# Antibody Fv variants against a helical site on an azaphilone cluster protein L domain

A phenylalanine projecting from a helix, with leucines and small polar residues around it, was the most distinctive feature of the site examined here. The target was an azaphilone pigments biosynthesis cluster protein L N-terminal domain-containing protein from leotiomyceta, and the binder was an antibody Fv.

Target sequence: MAEPVGLASGLLALATFALQSSITLYSTVQSFRDRPKRVRDLIDELEALSGVLGPLTETVSAVHTVDLSALDRPLLRCGHACAEFNQELMKCVSQSGGGLGRPFGGWAKLKYMGDDIDGFRRLLSGYKSTITIALTDANLRVCSATAETI

Starting Fv: VH: EVQLVESGGGLVQPGRSLRLSCTASGFTFDDAFMSWVRQAPGKGLEWVAEIINLGYEDHTEYAESVKGRFTISRDDSKSIVYLQMNSLRTEDTALYYCTRRRFSKRLPSGLYALYMDVWGKGTTVTVSS VL: DIQMTQSPSSVSASVGDRVTITCRASQSISILLNWYQQKPGKAPKLLIYAASYLRSGVPSRFSGSGSGTDFTLTISSLQPEDFASYFCQQSLVPPRTFGGGTKVEME

This is the structural model for those sequences.
């Protein structure tokens, strides 16, 4: 079944949505004092993800000759995953009466679609890898097209 | 230049419906993140709803006070944002602003800020028996 | 929902005064806080985004600071055109809640 194809403006909106959602989650997680290893690993992954998405938003407006529609689904899913995980985190904080730069304390109970924090981190790593591979392939196609003198 | 023009406000009875429109001009609408903000007479600002065009679908968010009653939508071919308001209550009485939201350039911190950089003049909705 | 508590609700001041307005979030919002100015009968205008960044064209007498939960807007030397209402807004998550506002009025 053919996947929906976004417009060039739609891709920029998707990339900025994914970036905003990842930064929101990053900032929310960093707001708590208690950061066990699984939380520190998630923070590191969110930094790495932002390091891919940020440059992507800057590049999308400049790259018109290469089809980047393969990124539509990963970007959409990545943005939704970050936003939804943030919503679950905020629900848990609200129930514990926290949220003022205090320890959260509920990291072990936090789930997203049945997965713990480590599972969620691996999901994000998968989206990051897919986006990175697609960008690398796009850059190689641009370089090949530019180098083709015949 | 860049303009947002709201219309569709008026006097309505509680329980009735009203549809607001916001016509945009002077910028690329398809990329724009749009929202509605209201201000009751003599009161502060209240965020109502937002909409983002994701290509496949629109992403929408609502204030809890309006969720289930209000629907935000957009027609990108006409550069119009709508707010369908059902089951209106007296507390929905306000001046309704249409706003455009923008992302900043990347900040030194690595973050991007989101803010409402363009506002319309608003359209007044009065819900009264 | 993130509650935004703004104080004072009003301040009487004279031209040349230093005015300080504070905004407190019920949860950390990092630096994702905006300040808007609203003059009577007019739509709000963005002054500051991301806690401390002035929008182009905003006079340098306006400054913003803070991160996490506590934020401040300062007008270093009040001018006649600065008598208005000021609102903070968190932009981290929906609902994008506003503070209750601060009316700066002539003494």
């Amino acid at each position: 079944m053919a996947e929906p194809v976004g417009l060039a403006s739609g891709l920029l909106a998707l990339a900025t949505f994914a970036l905003q959602s990842s930064i929101t989650l990053y900032s929310t997680v960093q707001s708590f004092r208690d950061r066990p290893k699984r939380v520190r690993d998630l923070i590191d992954e969110l930094e790495a993800l932002s390091g891919v998405l940020g440059p992507l938003t800057e590049t999308v407006s400049a790259v018109h000759t290469v089809d980047l529609s393969a990124l539509d689904r990963p970007l959409l899913r990545c943005g939704h995953a970050c936003a939804e995980f943030n919503q679950e985190l905020m629900k848990c904080v609200s129930q514990s009466g926290g949220g003022l730069g205090r320890p959260f304390g509920g990291w072990a109970k936090l789930k997203y679609m049945g997965d713990d924090i480590d599972g969620f981190r691996r999901l994000l790593s998968g989206y990051k890898s897919t986006i990175t591979i697609a960008l690398t392939d796009a850059n190689l196609r641009v370089c090949s097209a530019t180098a083709e003198t015949i | 230049e860049v303009q947002l023009v709201e219309s569709g406000g008026g006097l309505v009875q509680p329980g009735r419906s009203l549809r607001l429109s916001c016509t945009a001009s002077g910028f690329t609408f398809d990329d724009a993140f749009m929202s509605w903000v209201r201000q009751a007479p003599g009161k502060g600002l209240e965020w109502v709803a937002e909409i983002i065009n994701l290509g496949y679908e629109d992403h929408t968010e609502y204030a809890e006070s309006v969720k289930g009653r209000f629907t935000i939508s957009r027609d990108d071919s006409k550069s119009i944002v709508y707010l369908q308001m059902n089951s209106l209550r007296t507390e929905d009485t306000a001046l309704y602003y249409c706003t455009r939201r923008r992302f900043s350039k990347r900040l030194p911190s690595g973050l991007y800020a989101l803010y409402m950089d363009v506002w319309g003049k608003g359209t007044t909705v009065t819900v009264s028996s | 929902d993130i509650q935004m508590t703004q104080s004072p609700s009003s301040v009487s001041a004279s031209v040349g005064d230093r005015v300080t307005i504070t905004c407190r979030a019920s949860q950390s919002i990092s630096i994702l806080l905006n300040w808007y100015q609203q003059k009577p009968g007019k739509a709000p205008k963005l002054l500051i985004y991301a806690a401390s960044y002035l929008r182009s064209g905003v006079p340098s007498r306006f400054s913003g600071s803070g991160s996490g939960t506590d934020f401040t807007l300062t007008i270093s030397s009040l001018q006649p055109e600065d008598f208005a209402s000021y609102f903070c807004q968190q932009s981290l998550v929906p609902p994008r809640t506003f503070g209750g506002g601060t009316k700066v009025e002539m003494e």

Structures and binding effects alike were computed, so they are plausible estimates rather than measurements. Residues were numbered sequentially along each chain, not by an antibody convention, and binder residues are labelled heavy or light.

In the starting model, target Phe17 lay against heavy Leu54 and His59 of CDR-H2. CDR-H3 covered target Thr16, Leu19, Gln20 and Ile23, while the light chain met target Thr24 and Ser31. Each mutant was made from, and compared with, the best design up to that point, called the template.

## 1. Heavy Y112F

The heavy Y112F swap in CDR-H3 lowered predicted affinity. Heavy Tyr112 had rested against target Leu19 and Ile23, whereas the mutant could not be placed reliably on the target. Phenylalanine keeps the ring and lacks only the hydroxyl, which suggested that the polar tip mattered, although no hydrogen bond partner was identified. The starting design remained the template.

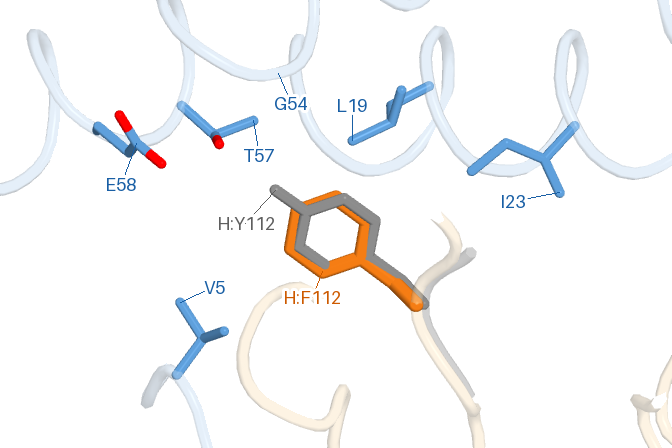
Heavy Y112F, with the old side chain in gray, the new one in orange and target residues, including Leu19, Ile23 and Gly54, in blue. Throughout, dashed lines are the polar contacts of just the one model drawn; the description keeps to bonds found in a majority of the models.

## 2. Heavy L54G

Predicted affinity was lower with heavy L54G, in CDR-H2. The leucine had nestled against a hydrophobic patch formed by target Leu14, Phe17 and Leu76; with glycine, no dependable binding mode emerged. Removing the side chain probably left that patch uncovered and may also have loosened the loop. The swap was dropped.

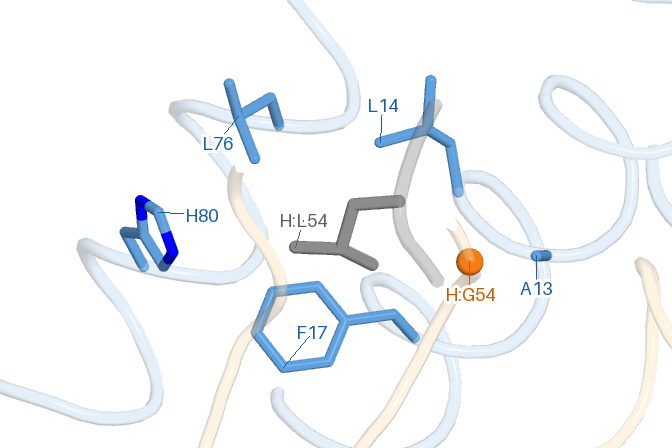
Heavy L54G near target Leu14, Phe17 and Leu76, with the mutant laid onto the template's pose.

## 3. Heavy I52Y

Heavy I52Y, also in CDR-H2, gave a lower predicted affinity than the template. Heavy Ile52 had only grazed target Phe17, and the mutant's position on the target was uncertain. Tyrosine can stack with phenylalanine, but a side chain reaching farther than isoleucine may have had no room here. Isoleucine was retained.

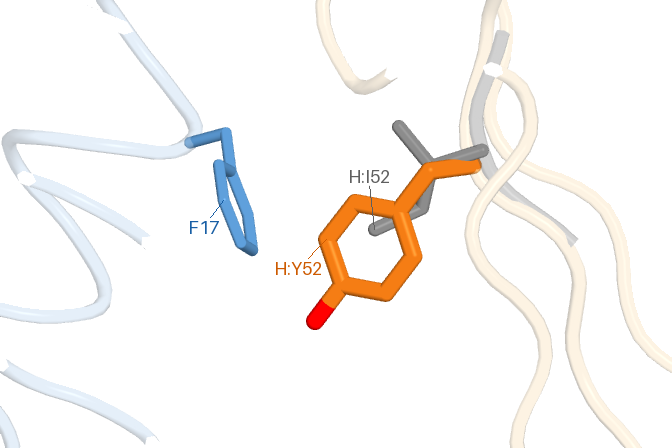
Heavy I52Y beside target Phe17, with the mutant superposed on the template's pose.

## 4. Light S28D

In CDR-L1, light S28D led to lower predicted affinity. Light Ser28 had sat against target Ser31, and the aspartate mutant yielded no well-defined complex. A carboxylate is costly to shield from water, and a small neutral partner may have offered too little in return. The template was unchanged.

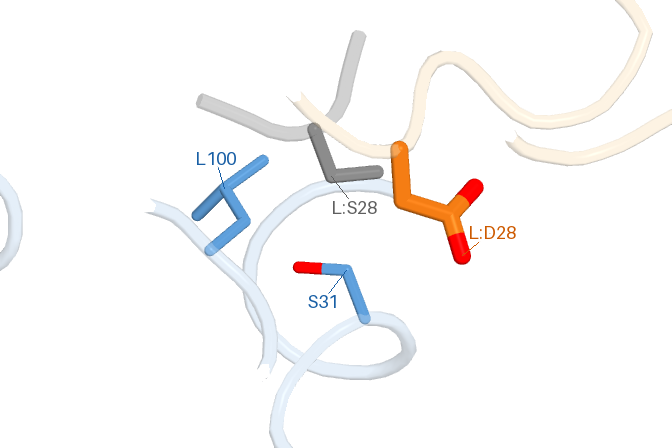
Light S28D with target Ser31 and Leu100.

## 5. Heavy D30R

Predicted affinity was higher after the heavy D30R swap in CDR-H1. Both the aspartate and the arginine made only glancing contact with target Ser9, so direct contacts did not explain the gain. The swap replaced a negative charge with a positive one at the rim of the interface, and either half of that change could have contributed. This mutant became the template.

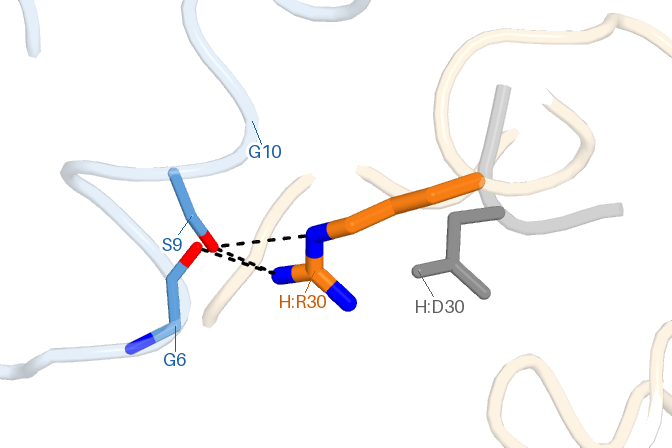
Heavy D30R near target Gly6, Ser9 and Gly10.

## 6. Light L92Q

The CDR-L3 mutant light L92Q had a far lower predicted affinity. Light Leu92 had both leaned on target Thr24 and hydrogen-bonded to it through the backbone, but with glutamine the Fv found no convincing placement. Glutamine has the same backbone groups, so the nonpolar leucine side chain probably helped to seat the loop where that bond could form. Leucine was kept.

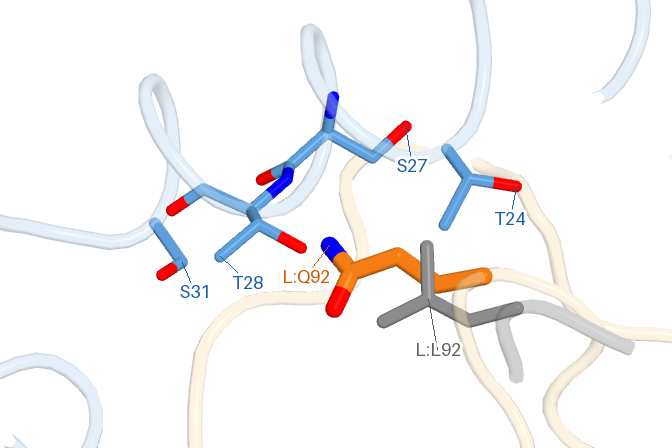
Light L92Q alongside target Thr24, Ser27, Thr28 and Ser31.

## 7. Heavy L114I

Heavy L114I, in CDR-H3, left predicted affinity about the same. Leucine had lain against target Gln20, whereas isoleucine just brushed target Thr16, and the Fv adopted a different pose. Because the binding arrangement had shifted, the tie did not establish that these isomers were interchangeable in the original one. The swap was not carried forward.

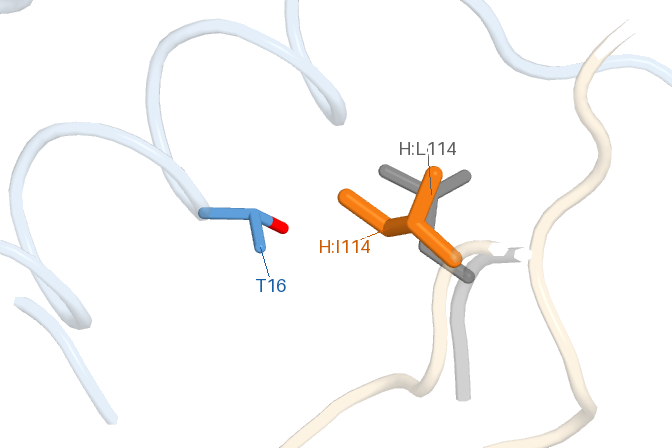
Heavy L114I near target Thr16, with the template laid onto the mutant's pose.

## 8. Heavy F103L

With heavy F103L in CDR-H3, predicted affinity rose. Phenylalanine had contacted target Thr16, Leu19 and Gln20. Leucine kept Thr16 and Leu19 but no longer packed against Gln20, and the hydrogen bond from heavy Arg101 to that glutamine also disappeared.

These losses did not account for an improvement. One possibility was that a smaller aliphatic side chain fitted the helix surface more comfortably than a rigid ring. The mutant, which also carried heavy D30R, became the template.

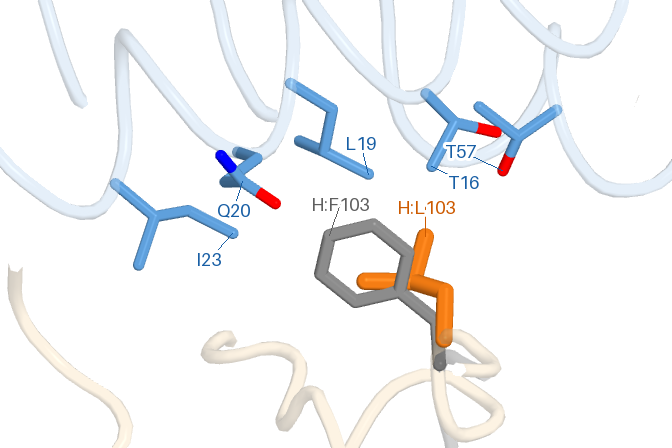
Heavy F103L among target Thr16, Leu19, Gln20, Ile23 and Thr57.

## 9. Heavy L54I

A lower predicted affinity followed the heavy L54I swap in CDR-H2. Isoleucine met target Leu14, Phe17 and Leu76, as leucine had. Nearby, heavy Tyr56 gained contact with target Leu76, but heavy Glu57 lost its hydrogen bond to target His80. Branching closer to the backbone may have nudged the loop, trading a polar interaction for less useful packing. The template kept its leucine.

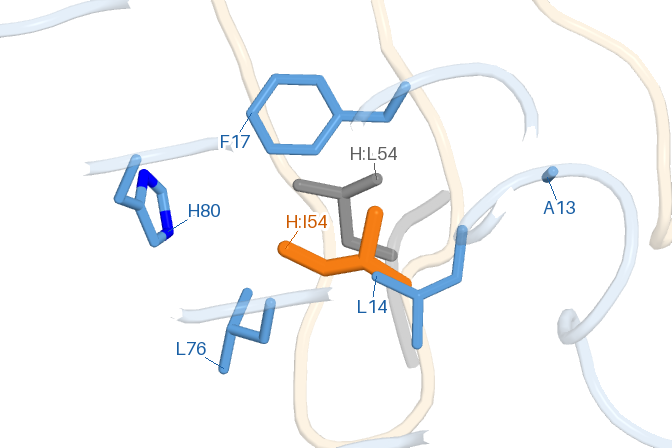
Heavy L54I with target Leu14, Phe17, Leu76 and His80.

## 10. Light R96F

Light R96F, in CDR-L3, produced a far higher predicted affinity. Arginine and phenylalanine each only skimmed target Gln20, but in the mutant heavy Arg101 regained its hydrogen bond to that residue.

The benefit therefore appeared to be indirect. This part of CDR-L3 usually lies where the heavy and light domains meet, and a neutral aromatic residue may have supported CDR-H3 better or relieved repulsion with heavy Arg101. The swap joined heavy D30R and F103L in the template.

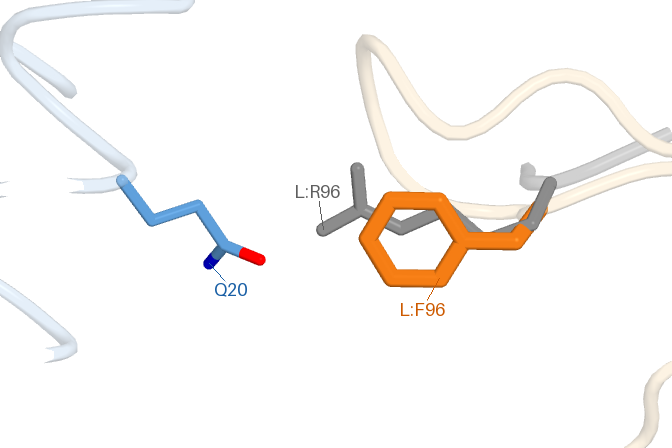
Light R96F beside target Gln20.

## 11. Heavy I52M

Predicted affinity was far lower for the CDR-H2 mutant heavy I52M. Isoleucine had made marginal contact with target Ala13 and Phe17, and no trustworthy complex was obtained with methionine. Together with the tyrosine result, this suggested that a compact, branched side chain helped to shape the loop next to target Phe17. Sparse contact with the target evidently did not mean that a position was free to vary. The swap was discarded.

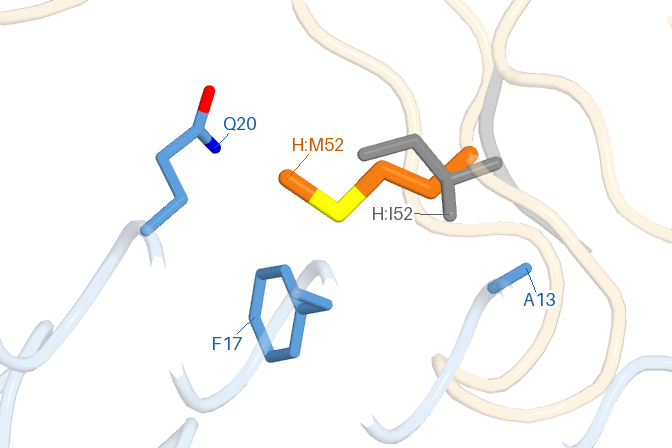
Heavy I52M near target Ala13, Phe17 and Gln20, with the mutant overlaid on the template's pose.

## 12. Heavy R30S

The heavy R30S swap in CDR-H1 left predicted affinity essentially unchanged. In this template the arginine rested on target Ser9, whereas serine lightly touched target Ser9, Gly10 and Ala13. Since a small neutral residue did about as well, the earlier gain at this position may have come mainly from removing aspartate, although the comparisons used different templates. Arginine stayed in place.

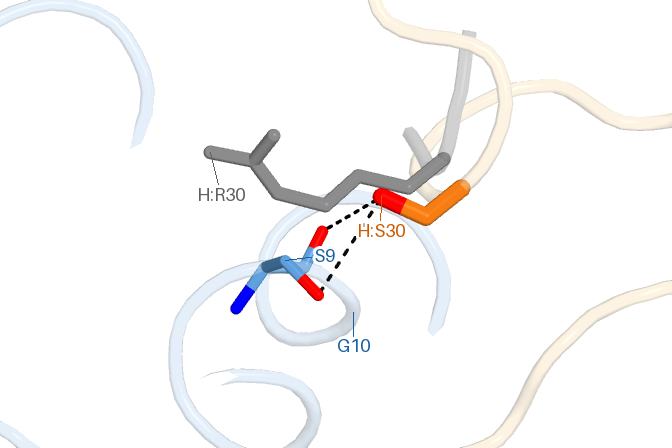
Heavy R30S with target Ser9 and Gly10.

## 13. Heavy L54Y

Relative to the template, heavy L54Y in CDR-H2 had lower predicted affinity. Tyrosine still covered target Leu14, Phe17 and Leu76, but heavy His59 no longer lay against Phe17. As with isoleucine, the position kept its own partners while another residue of the loop lost one. Leucine thus seemed to fill the patch, which glycine could not, without disturbing its neighbors. It was again retained.

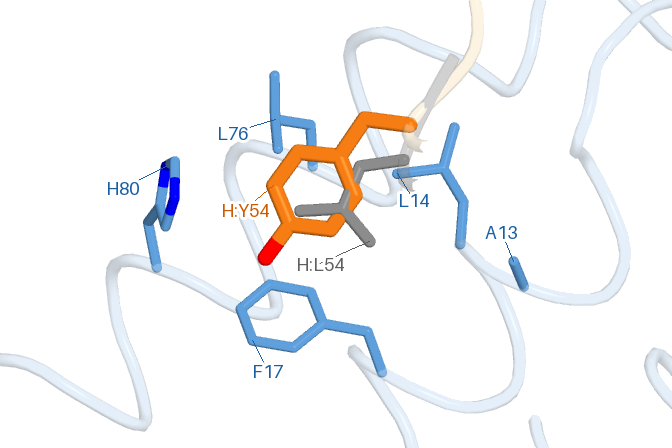
Heavy L54Y facing target Ala13, Leu14, Phe17, Leu76 and His80.

## 14. Heavy F33M

Predicted affinity fell with heavy F33M in CDR-H1. Phenylalanine had spanned target Ala13, Thr16 and Phe17, and methionine held on to Thr16 alone. Heavy Ile52 came into fuller contact with target Ala13, apparently without making up the loss. A broad, flat ring probably covered these adjacent helical turns better than a narrow, flexible chain. The swap was not adopted.

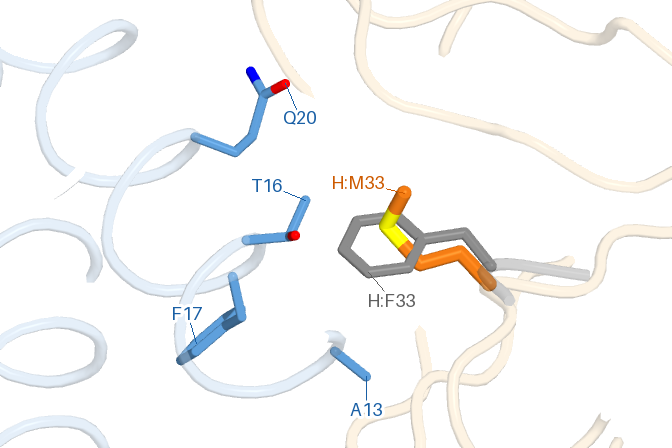
Heavy F33M against target Ala13, Thr16, Phe17 and Gln20.

## The final design and the preferences of the site

The best design overall was mutant 10, which carried heavy D30R, heavy F103L and light R96F. Its predicted affinity was far higher than that of the starting Fv, and its interface was modelled with confidence.

Final Fv: VH: EVQLVESGGGLVQPGRSLRLSCTASGFTFRDAFMSWVRQAPGKGLEWVAEIINLGYEDHTEYAESVKGRFTISRDDSKSIVYLQMNSLRTEDTALYYCTRRRLSKRLPSGLYALYMDVWGKGTTVTVSS VL: DIQMTQSPSSVSASVGDRVTITCRASQSISILLNWYQQKPGKAPKLLIYAASYLRSGVPSRFSGSGSGTDFTLTISSLQPEDFASYFCQQSLVPPFTFGGGTKVEME

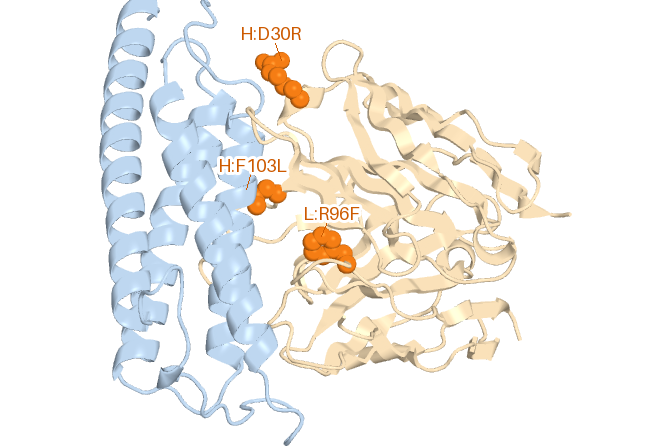
The whole final complex, with the target in pale blue, the Fv in pale orange and the side chains that differ from the start as orange spheres.

The predictions favored closely fitted hydrophobic side chains around target Phe17: an aromatic ring at heavy 33, isoleucine at heavy 52, and leucine at heavy 54 reaching target Leu14 and Leu76, with heavy His59 alongside. Around target Leu19, they preferred leucine to phenylalanine at heavy 103 and tyrosine to phenylalanine at heavy 112. In the final model these residues also reached target Thr57 and Gly54, respectively. Heavy Asp31, Leu111 and Leu114 extended the interface to target Leu12, Tyr26 and Gln20, in that order.

Hydrogen bonds joined heavy Glu57 to target His80, heavy Arg101 to target Gln20, and the backbone of light Leu92 to target Thr24, although heavy Glu57 and Arg101 were never swapped themselves. Near target Gln20 and Thr24, the predictions strongly favored nonpolar CDR-L3 side chains, with phenylalanine over arginine at light 96 and leucine over glutamine at light 92. At the rim, heavy 30 accepted arginine or serine about equally.

The changes to avoid, according to the predictions, were aspartate at heavy 30 or light 28, methionine at heavy 33, longer side chains at heavy 52, and shrinking, enlarging or rebranching heavy Leu54. Around target Phe17, side-chain shape appeared to matter as well as hydrophobicity.